The target was the monofunctional chorismate mutase of Salmonella typhimurium.

Target sequence: DSVTSVSLGALLTALNERMLLMKDVAAYKMKHHLPIEDFTREQNVFAEAEEEAKNNGLDPHSITPFIRSLMDASKAIQYRYLAQWRTGSEPSFPIQTLSVTRQRIRQLDNQMLIIISQRLMVGAFSHDDMVWLRAQFNAPNLNESDISNVLAALSLVRRAR

Starting minibinder sequence: PPAYLPSLRDYLVWLRRALAEARRTGKASGAEIRWIERQIRITEHRIRNLENGILDPGIPPDA

In silico complex, binder last:
């Protein structure tokens, strides 16, 4: 009960922080005229997540939809920032380098896979777990459809046989 | 199709509006107009590829 609550809280914190970082990613890309889509980077994220999943006893095939959902939500958030900034106030805050931000994203993704693996040792995510995550999963420019896709993909993650 | 496709479509609408405004007012430089036009071509290309199931939408050859 309290172990389950702590692990859901840690997962939620990592999810929210990952989405919050998309503001920094979008700002850097806008300033440096870089495309939002970065296929080579995305393939590296998949490969690293699959390796981390294996190292933590997760079925690497089962985590692919989850990682894809995170990247799709991330791209959606980034495009929403681009539209907002180009029609209004451009960011005036200091812009963090993309490499530093991506290092943090990697750390968060690894943390999420560890948390998910440990949580799945005691059973699948319950309906109440998903309701609680949905209510608390929140970031600027993150829409309900993005949230639904991430949580649906999370429900597909399995431990390795 | 990827779940972010609606956001990309919204961005294309915004780009088209920005181009029309730049042409209407005459205040934008030629370089700014060419940049917007390039972004429209790239975004249209990405949308078409994603709609057709191509996950690496790439950049059109003339962009």
């Amino acid at each position: 009960d309290s172990v389950t609550s702590v692990s859901l809280g840690a997962l939620l914190t990592a999810l929210n922080e990952r989405m919050l970082l998309m503001k920094d990613v979008a700002a850097y890309k806008m300033k440096h005229h870089l495309p939002i889509e970065d296929f080579t980077r995305e393939q590296n994220v998949f490969a690293e997540a699959e390796e981390e999943a294996k190292n933590n006893g997760l079925d690497p095939h089962s985590i692919t939809p989850f990682i894809r959902s995170l990247m799709d939500a991330s791209k959606a958030i980034q495009y929403r920032y681009l539209a907002q900034w180009r029609t209004g106030s451009e960011p005036s805050f200091p812009i963090q380098t993309l490499s530093v931000t991506r290092q943090r994203i990697r750390q968060l993704d690894n943390q999420m896979l560890i948390i998910i693996s440990q949580r799945l040792m005691v059973g699948a995510f319950s309906h109440d777990d998903m309701v609680w995550l949905r209510a608390q999963f929140n970031a600027p420019n993150l829409n309900e459809s993005d949230i639904s896709n991430v949580l649906a993909a999370l429900s597909l993650v399995r431990r390795a046989r | 199709p990827p779940a972010y496709l609606p956001s990309l479509r919204d961005y294309l609408v915004w780009l088209r509006r920005a181009l029309a405004e730049a042409r209407r007012t005459g205040k934008a430089s030629g370089a700014e107009i060419r940049w917007i036009e390039r972004q429209i071509r790239i975004t249209e290309h990405r949308i078409r590829n994603l709609e057709n199931g191509i996950l690496d939408p790439g950049i059109p050859p003339d962009a």

Every structure and binding effect described here was computed as a prediction, and none was measured.

## Variant 1: Pro57Arg

Pro57Arg, a replacement in a loop of the binder, came out level with the starting design in the prediction. Proline had rested against the target's Glu37, whereas arginine lay against the target's Phe39. The binder's Asp56 left that ring and sat near Glu37, a like charge, while its Glu32 gained a salt bridge to the target's Arg86. Gains and losses may have cancelled, and the starting design remained the baseline.

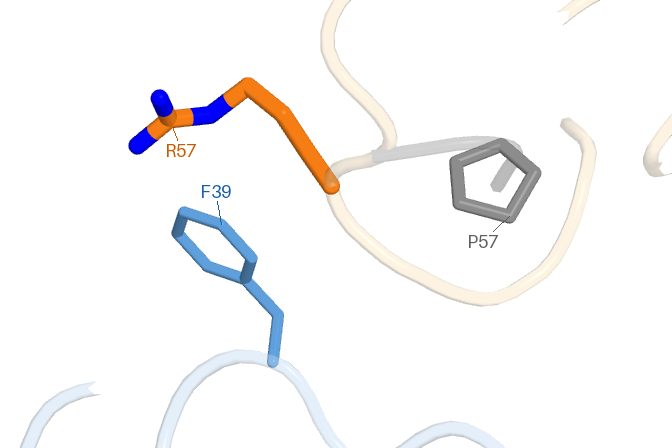
Pro57Arg near the target's Phe39, with the old binder overlaid on the new placement, the old side chain gray, the new one orange and the target blue. Here and below, any dashes link polar atoms that lie close in one sampled model; some don't hold up in repeat predictions, and the text doesn't count them.

## Variant 2: Asp56Asn

Next door in the loop, Asp56Asn came out behind in the prediction. Aspartate had leaned on the target's Phe39, but with its neutral counterpart there, the binder could not be placed with confidence. That left no reliable contacts to explain the result, and the baseline stood.

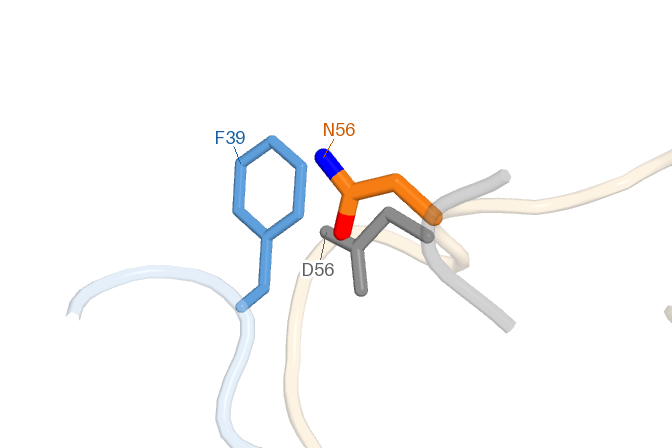
Asp56Asn in the binder, shown with the target's Phe39.

## Variant 3: Trp35Asp

The prediction put Trp35Asp, in the binder's second helix, ahead of the baseline. Tryptophan had lain against the target's Arg86, and aspartate formed a salt bridge with it instead. A negative charge plausibly suited that positive neighbour, but the binder also shifted on the target, so shedding the bulky ring may have mattered as much. This variant became the baseline.

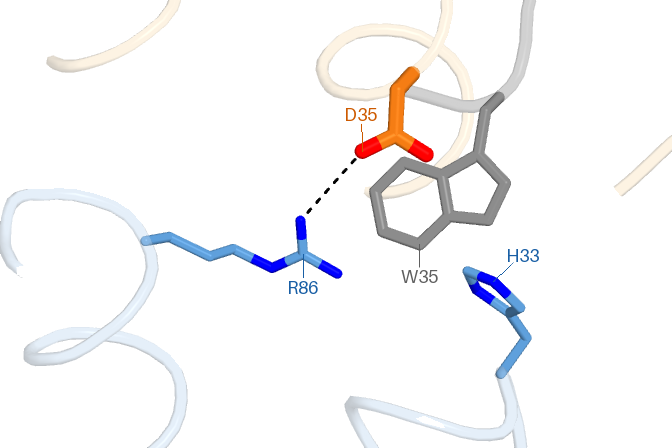
Trp35Asp, with the target's His33 and Arg86.

## Variant 4: Leu8Val

In the binder's first helix, Leu8Val came out ahead in the prediction. Both side chains sat against the target's Tyr79, but with the shorter valine the binder moved. Its Ala3 lost a backbone hydrogen bond to the target's Asp72, and its Trp14 left the target's Arg86. Those losses did not explain an improvement, though the helix may have settled better overall. Val8 joined Asp35 in the baseline.

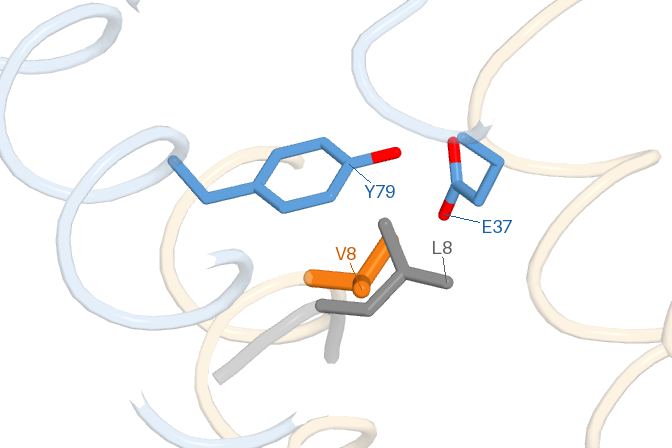
Leu8Val beside the target's Glu37 and Tyr79.

## Variant 5: Asp56Thr

Back in the loop, Asp56Thr fell slightly behind in the prediction. Where aspartate had rested on the target's Phe39, threonine only grazed it. The binder's Arg46 gained a hydrogen bond to the target's Tyr79, and its Pro57 met the target's Glu37, but these apparently did not quite make up for the looser fit. The replacement was dropped.

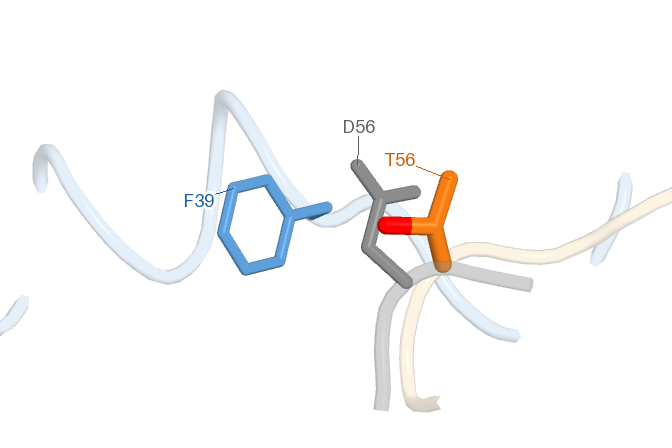
Asp56Thr and the target's Phe39.

## Variant 6: Leu15Glu

With Leu15Glu in the first helix, the design came out behind in the prediction. You might have expected a salt bridge to the target's Arg86, but glutamate, like leucine before it, merely brushed that residue. The binder's Tyr11 also stopped nestling against Arg86, although its Ala18 made contact there. Perhaps the new charge carried a cost without finding a partner. Leucine stayed.

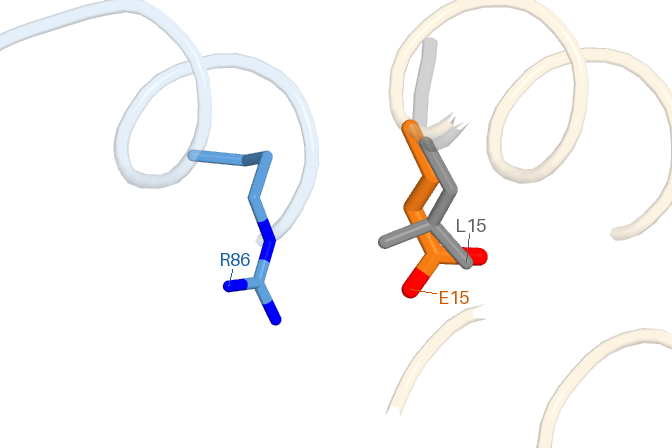
Leu15Glu near the target's Arg86.

## Variant 7: Tyr4Glu

Tyr4Glu, near the beginning of the first helix, landed far behind in the prediction. Tyrosine had hydrogen-bonded to the target's Glu37 and fitted against it and the target's Asp72, Lys75, Ala76 and Tyr79. With glutamate, no trustworthy arrangement of the complex emerged. A likely reading was that the replacement both removed a well-seated ring and brought a negative charge toward acidic neighbours. The baseline kept its tyrosine.

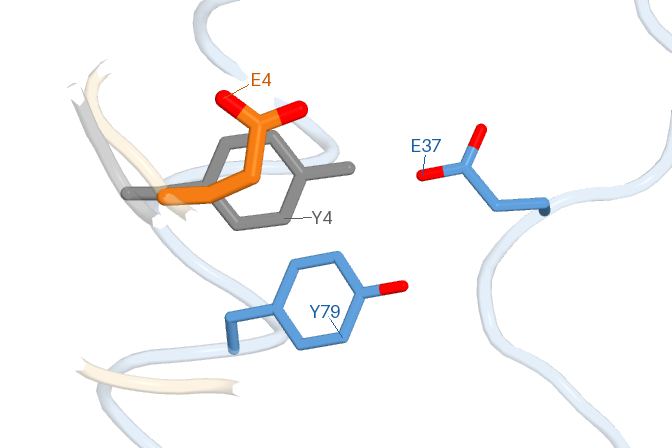
Tyr4Glu with the target's Glu37 and Tyr79, the old binder overlaid on the new placement.

## Variant 8: Tyr11Phe and Asp35Glu

Tyr11Phe in the first helix and Asp35Glu in the second together came out far behind in the prediction. Phenylalanine kept the ring's contacts with the target's Tyr79, Leu82, Ala83 and Arg86, but lacking a hydroxyl, it lost the hydrogen bond to Arg86. The binder's Asp35 had by now only skimmed that arginine, and Glu35 found no steady partner. The missing hydrogen bond was a reasonable suspect, although the replacements could not be judged separately here. Neither was kept.

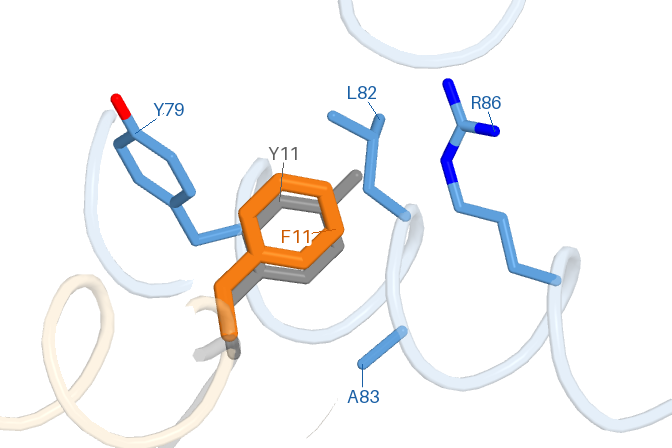
Tyr11Phe among the target's Tyr79, Leu82, Ala83 and Arg86.

## Variant 9: Pro2Ala and Tyr11Phe

Pairing Pro2Ala, in the binder's opening loop, with Tyr11Phe left the design far behind in the prediction. Proline had lightly touched the target's Asp72, while alanine made no lasting contact. Once more the binder's Phe11 preserved the ring contacts but lost the hydrogen bond to the target's Arg86. Its Asp56 also left the target's Phe39 and approached Asp72, a like charge. Tyr11Phe was never tested alone, but a shared loss in both variants suggested that the hydroxyl mattered. The baseline held.

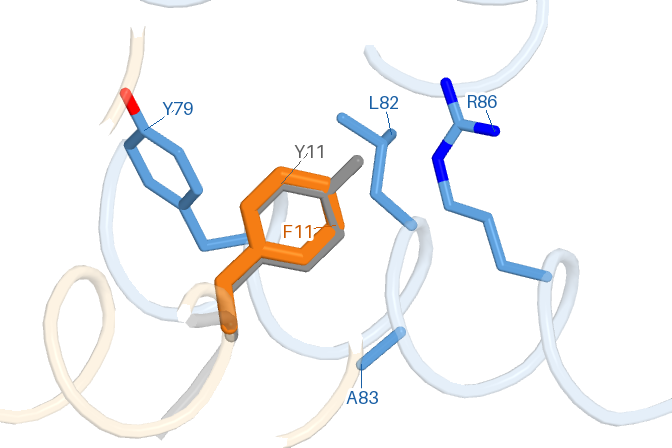
Tyr11Phe in this pairing, with the target's Tyr79, Leu82, Ala83 and Arg86.

## Variant 10: Ser7Asp

The prediction placed Ser7Asp, in the first helix, behind the baseline. Aspartate kept serine's contact with the target's Ala76 and added a salt bridge to the target's Arg80, but it also came close to the target's Asp146. A charge feels all its neighbours, and that repulsion, or the cost of stripping water from a carboxylate, may have outweighed the new pairing. Serine was retained.

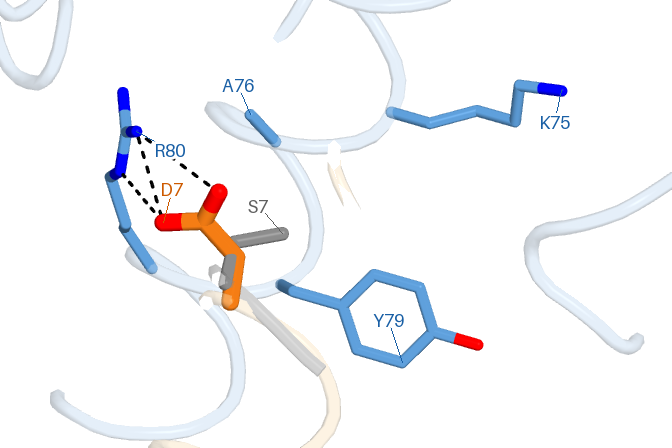
Ser7Asp alongside the target's Lys75, Ala76, Tyr79 and Arg80.

## Variant 11: Tyr4Met and Trp14Ser

Tyr4Met and Trp14Ser, both in the first helix, came out far behind in the prediction. Methionine still reached the target's Glu37, Lys75 and Ala76, but lost the hydrogen bond to Glu37 and the contacts with the target's Asp72 and Tyr79. Serine kept tryptophan's contact with the target's Ala83 but not with its Thr87. Meanwhile the binder's Tyr11 lost its hold on the target's Arg86, hydrogen bond included. A flexible chain was probably a poor substitute for the tyrosine ring, but either replacement could have contributed, and both were discarded.

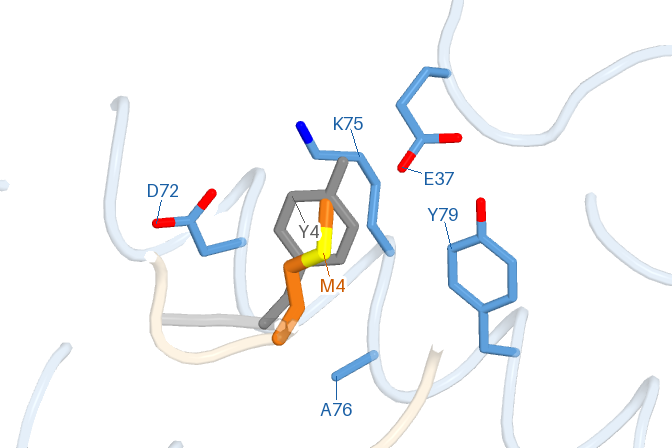
Tyr4Met amid the target's Glu37, Asp72, Lys75, Ala76 and Tyr79.

## Variant 12: Trp14Ala and Asp35Glu

The variant combining Trp14Ala in the first helix with Asp35Glu in the second came out ahead in the prediction. Alanine stayed against the target's Ala83 and gave up the target's Thr87. Binder position 35 traded a glancing contact with the target's Arg86 for one with the target's His33. The binder's Leu15 and Ala18 now settled against Arg86, while its Gln39 moved off.

Removing the large ring may have let this stretch of helix lie closer, and alanine is well suited to helices. Still, neither replacement was tested alone, so the credit belonged to the pair. Both entered the baseline.

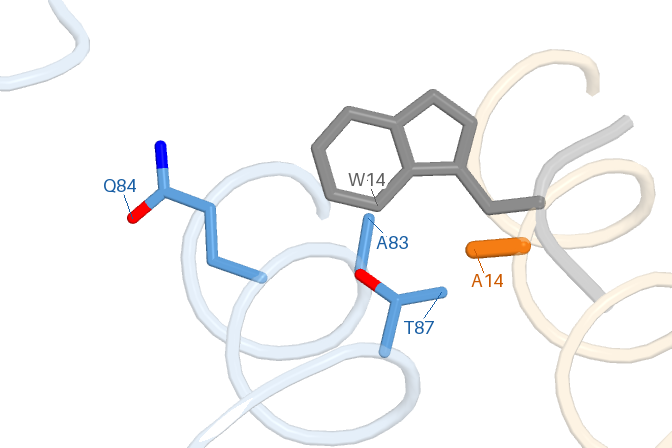
Trp14Ala with the target's Ala83, Gln84 and Thr87.

## Variant 13: Asp56Asn

On this baseline, the loop replacement Asp56Asn came out level in the prediction. Asparagine rested on the target's Phe39 just as aspartate had, so the contact did not seem to require a charge. The same replacement had fallen behind on the starting design, a reminder that an effect can depend on the rest of the binder. It was not carried forward.

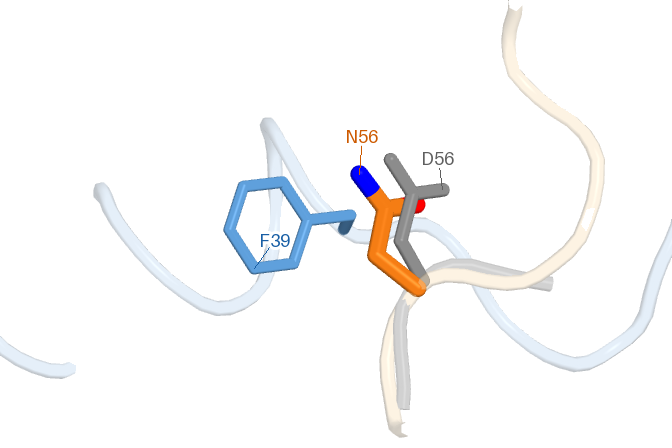
Asp56Asn next to the target's Phe39.

## Variant 14: Ser7Ala and Asp56Asn

Ser7Ala in the first helix, together with Asp56Asn, finished neither ahead nor behind in the prediction. Alanine kept the contact with the target's Ala76 and added one with its Arg80, while asparagine stayed on the target's Phe39. The binder's Glu35 gained a salt bridge to the target's Arg86, to no evident benefit. Since Asp56Asn alone had been neutral on this baseline, the serine hydroxyl appeared dispensable. The baseline was unchanged.

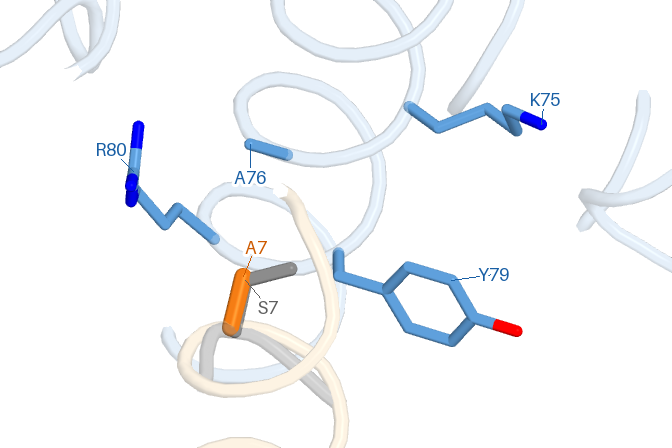
Ser7Ala beside the target's Lys75, Ala76, Tyr79 and Arg80.

## Variant 15: Asp56Met

The prediction had Asp56Met running about even with the baseline. Methionine took over aspartate's contact with the target's Phe39. Elsewhere the binder's Ser7 reached the target's Arg80, and its Ala18 left the target's Arg86. A hydrophobic side chain is a natural partner for an aromatic ring, but in this loop it brought no net advantage, and aspartate remained.

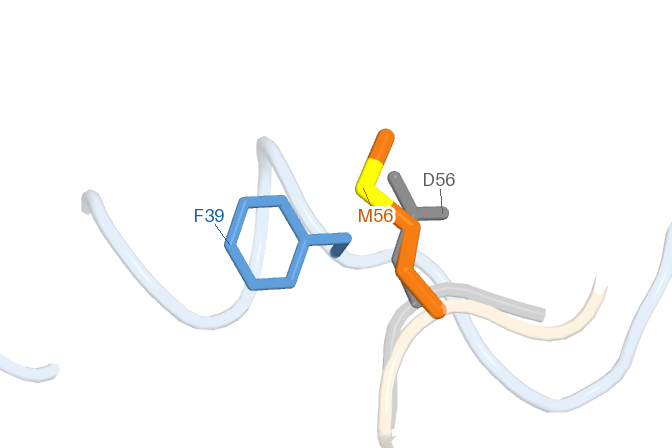
Asp56Met and the target's Phe39.

## Variant 16: Val8Ile

Val8Ile, in the first helix, came out roughly tied with the baseline in the prediction. Isoleucine sat against the target's Tyr79 as valine had, and no other contacts changed. Both residues branch right next to the backbone, unlike the original leucine, so shape may have counted for more than size here. Valine was kept.

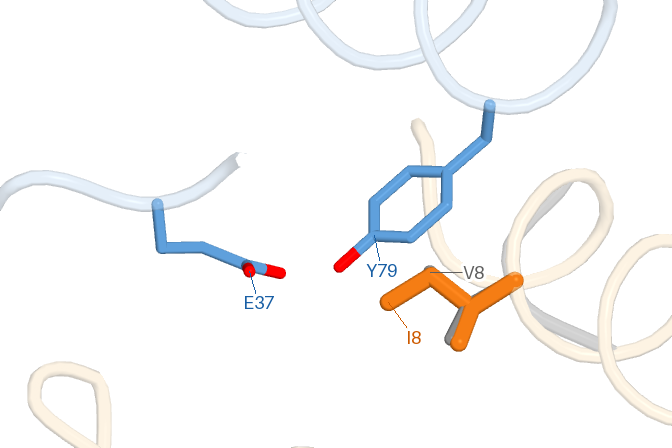
Val8Ile near the target's Glu37 and Tyr79.

## Variant 17: Leu55Met and Pro57Arg

The loop replacements Leu55Met and Pro57Arg left the design level in the prediction. Leucine had grazed the target's Phe39 and Arg68, and proline had rested on its Glu37, but neither new side chain held a steady contact. Instead the binder's Ile59 met the target's Phe39, and its Asp62 met the target's Phe46 and Arg68. The loop seemed able to swap contacts at little cost, and the baseline stood.

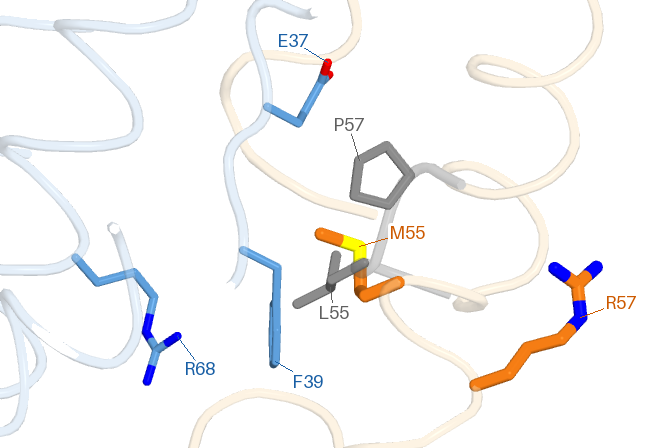
Leu55Met and Pro57Arg, with the target's Glu37, Phe39 and Arg68.

## What the predictions favored

The best design overall was variant 12, which differed from the start by Leu8Val, Trp14Ala and Trp35Glu. It came out far ahead of the starting design in the prediction, with a confidently modelled interface.

Final sequence: PPAYLPSVRDYLVALRRALAEARRTGKASGAEIREIERQIRITEHRIRNLENGILDPGIPPDA

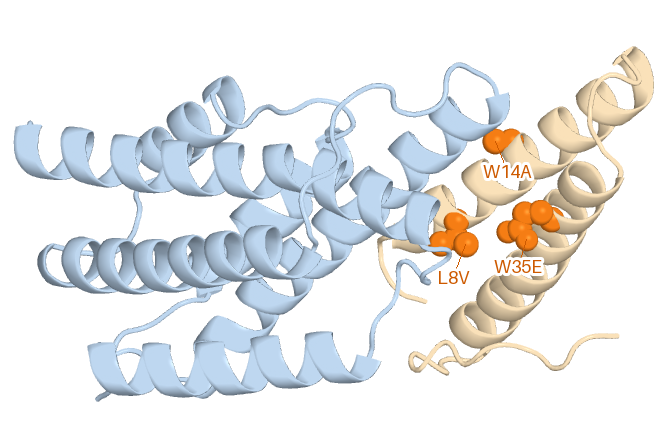
The whole final complex, with the target pale blue, the binder pale orange and the side chains that differ from the start as orange spheres.

So what did this target want from a binder? Above all, the predictions favored tyrosines at binder positions 4 and 11, each combining a broad ring surface with a hydrogen bond, to the target's Glu37 and Arg86 respectively. Between them, they favored valine or isoleucine at position 8, against the target's Tyr79, and a small, uncharged serine or alanine at position 7, against the target's Ala76. Farther along, the best design set its Ala14 against the target's Ala83, and its nonpolar Leu15 and Ala18 against the target's Arg86.

On the binder's second helix, Arg46 supplied a salt bridge to the target's Glu37, though it was never varied. An acidic residue was preferred to tryptophan at binder position 35, even though its salt bridge came and went. The binder's loop at positions 55 to 57 tolerated several replacements on the final baseline but rewarded none.

The predictions argued against giving up either tyrosine, though the evidence at position 11 came only from paired replacements. They also argued against acidic side chains at binder positions 4, 7 and 15, even where a positive target residue lay nearby.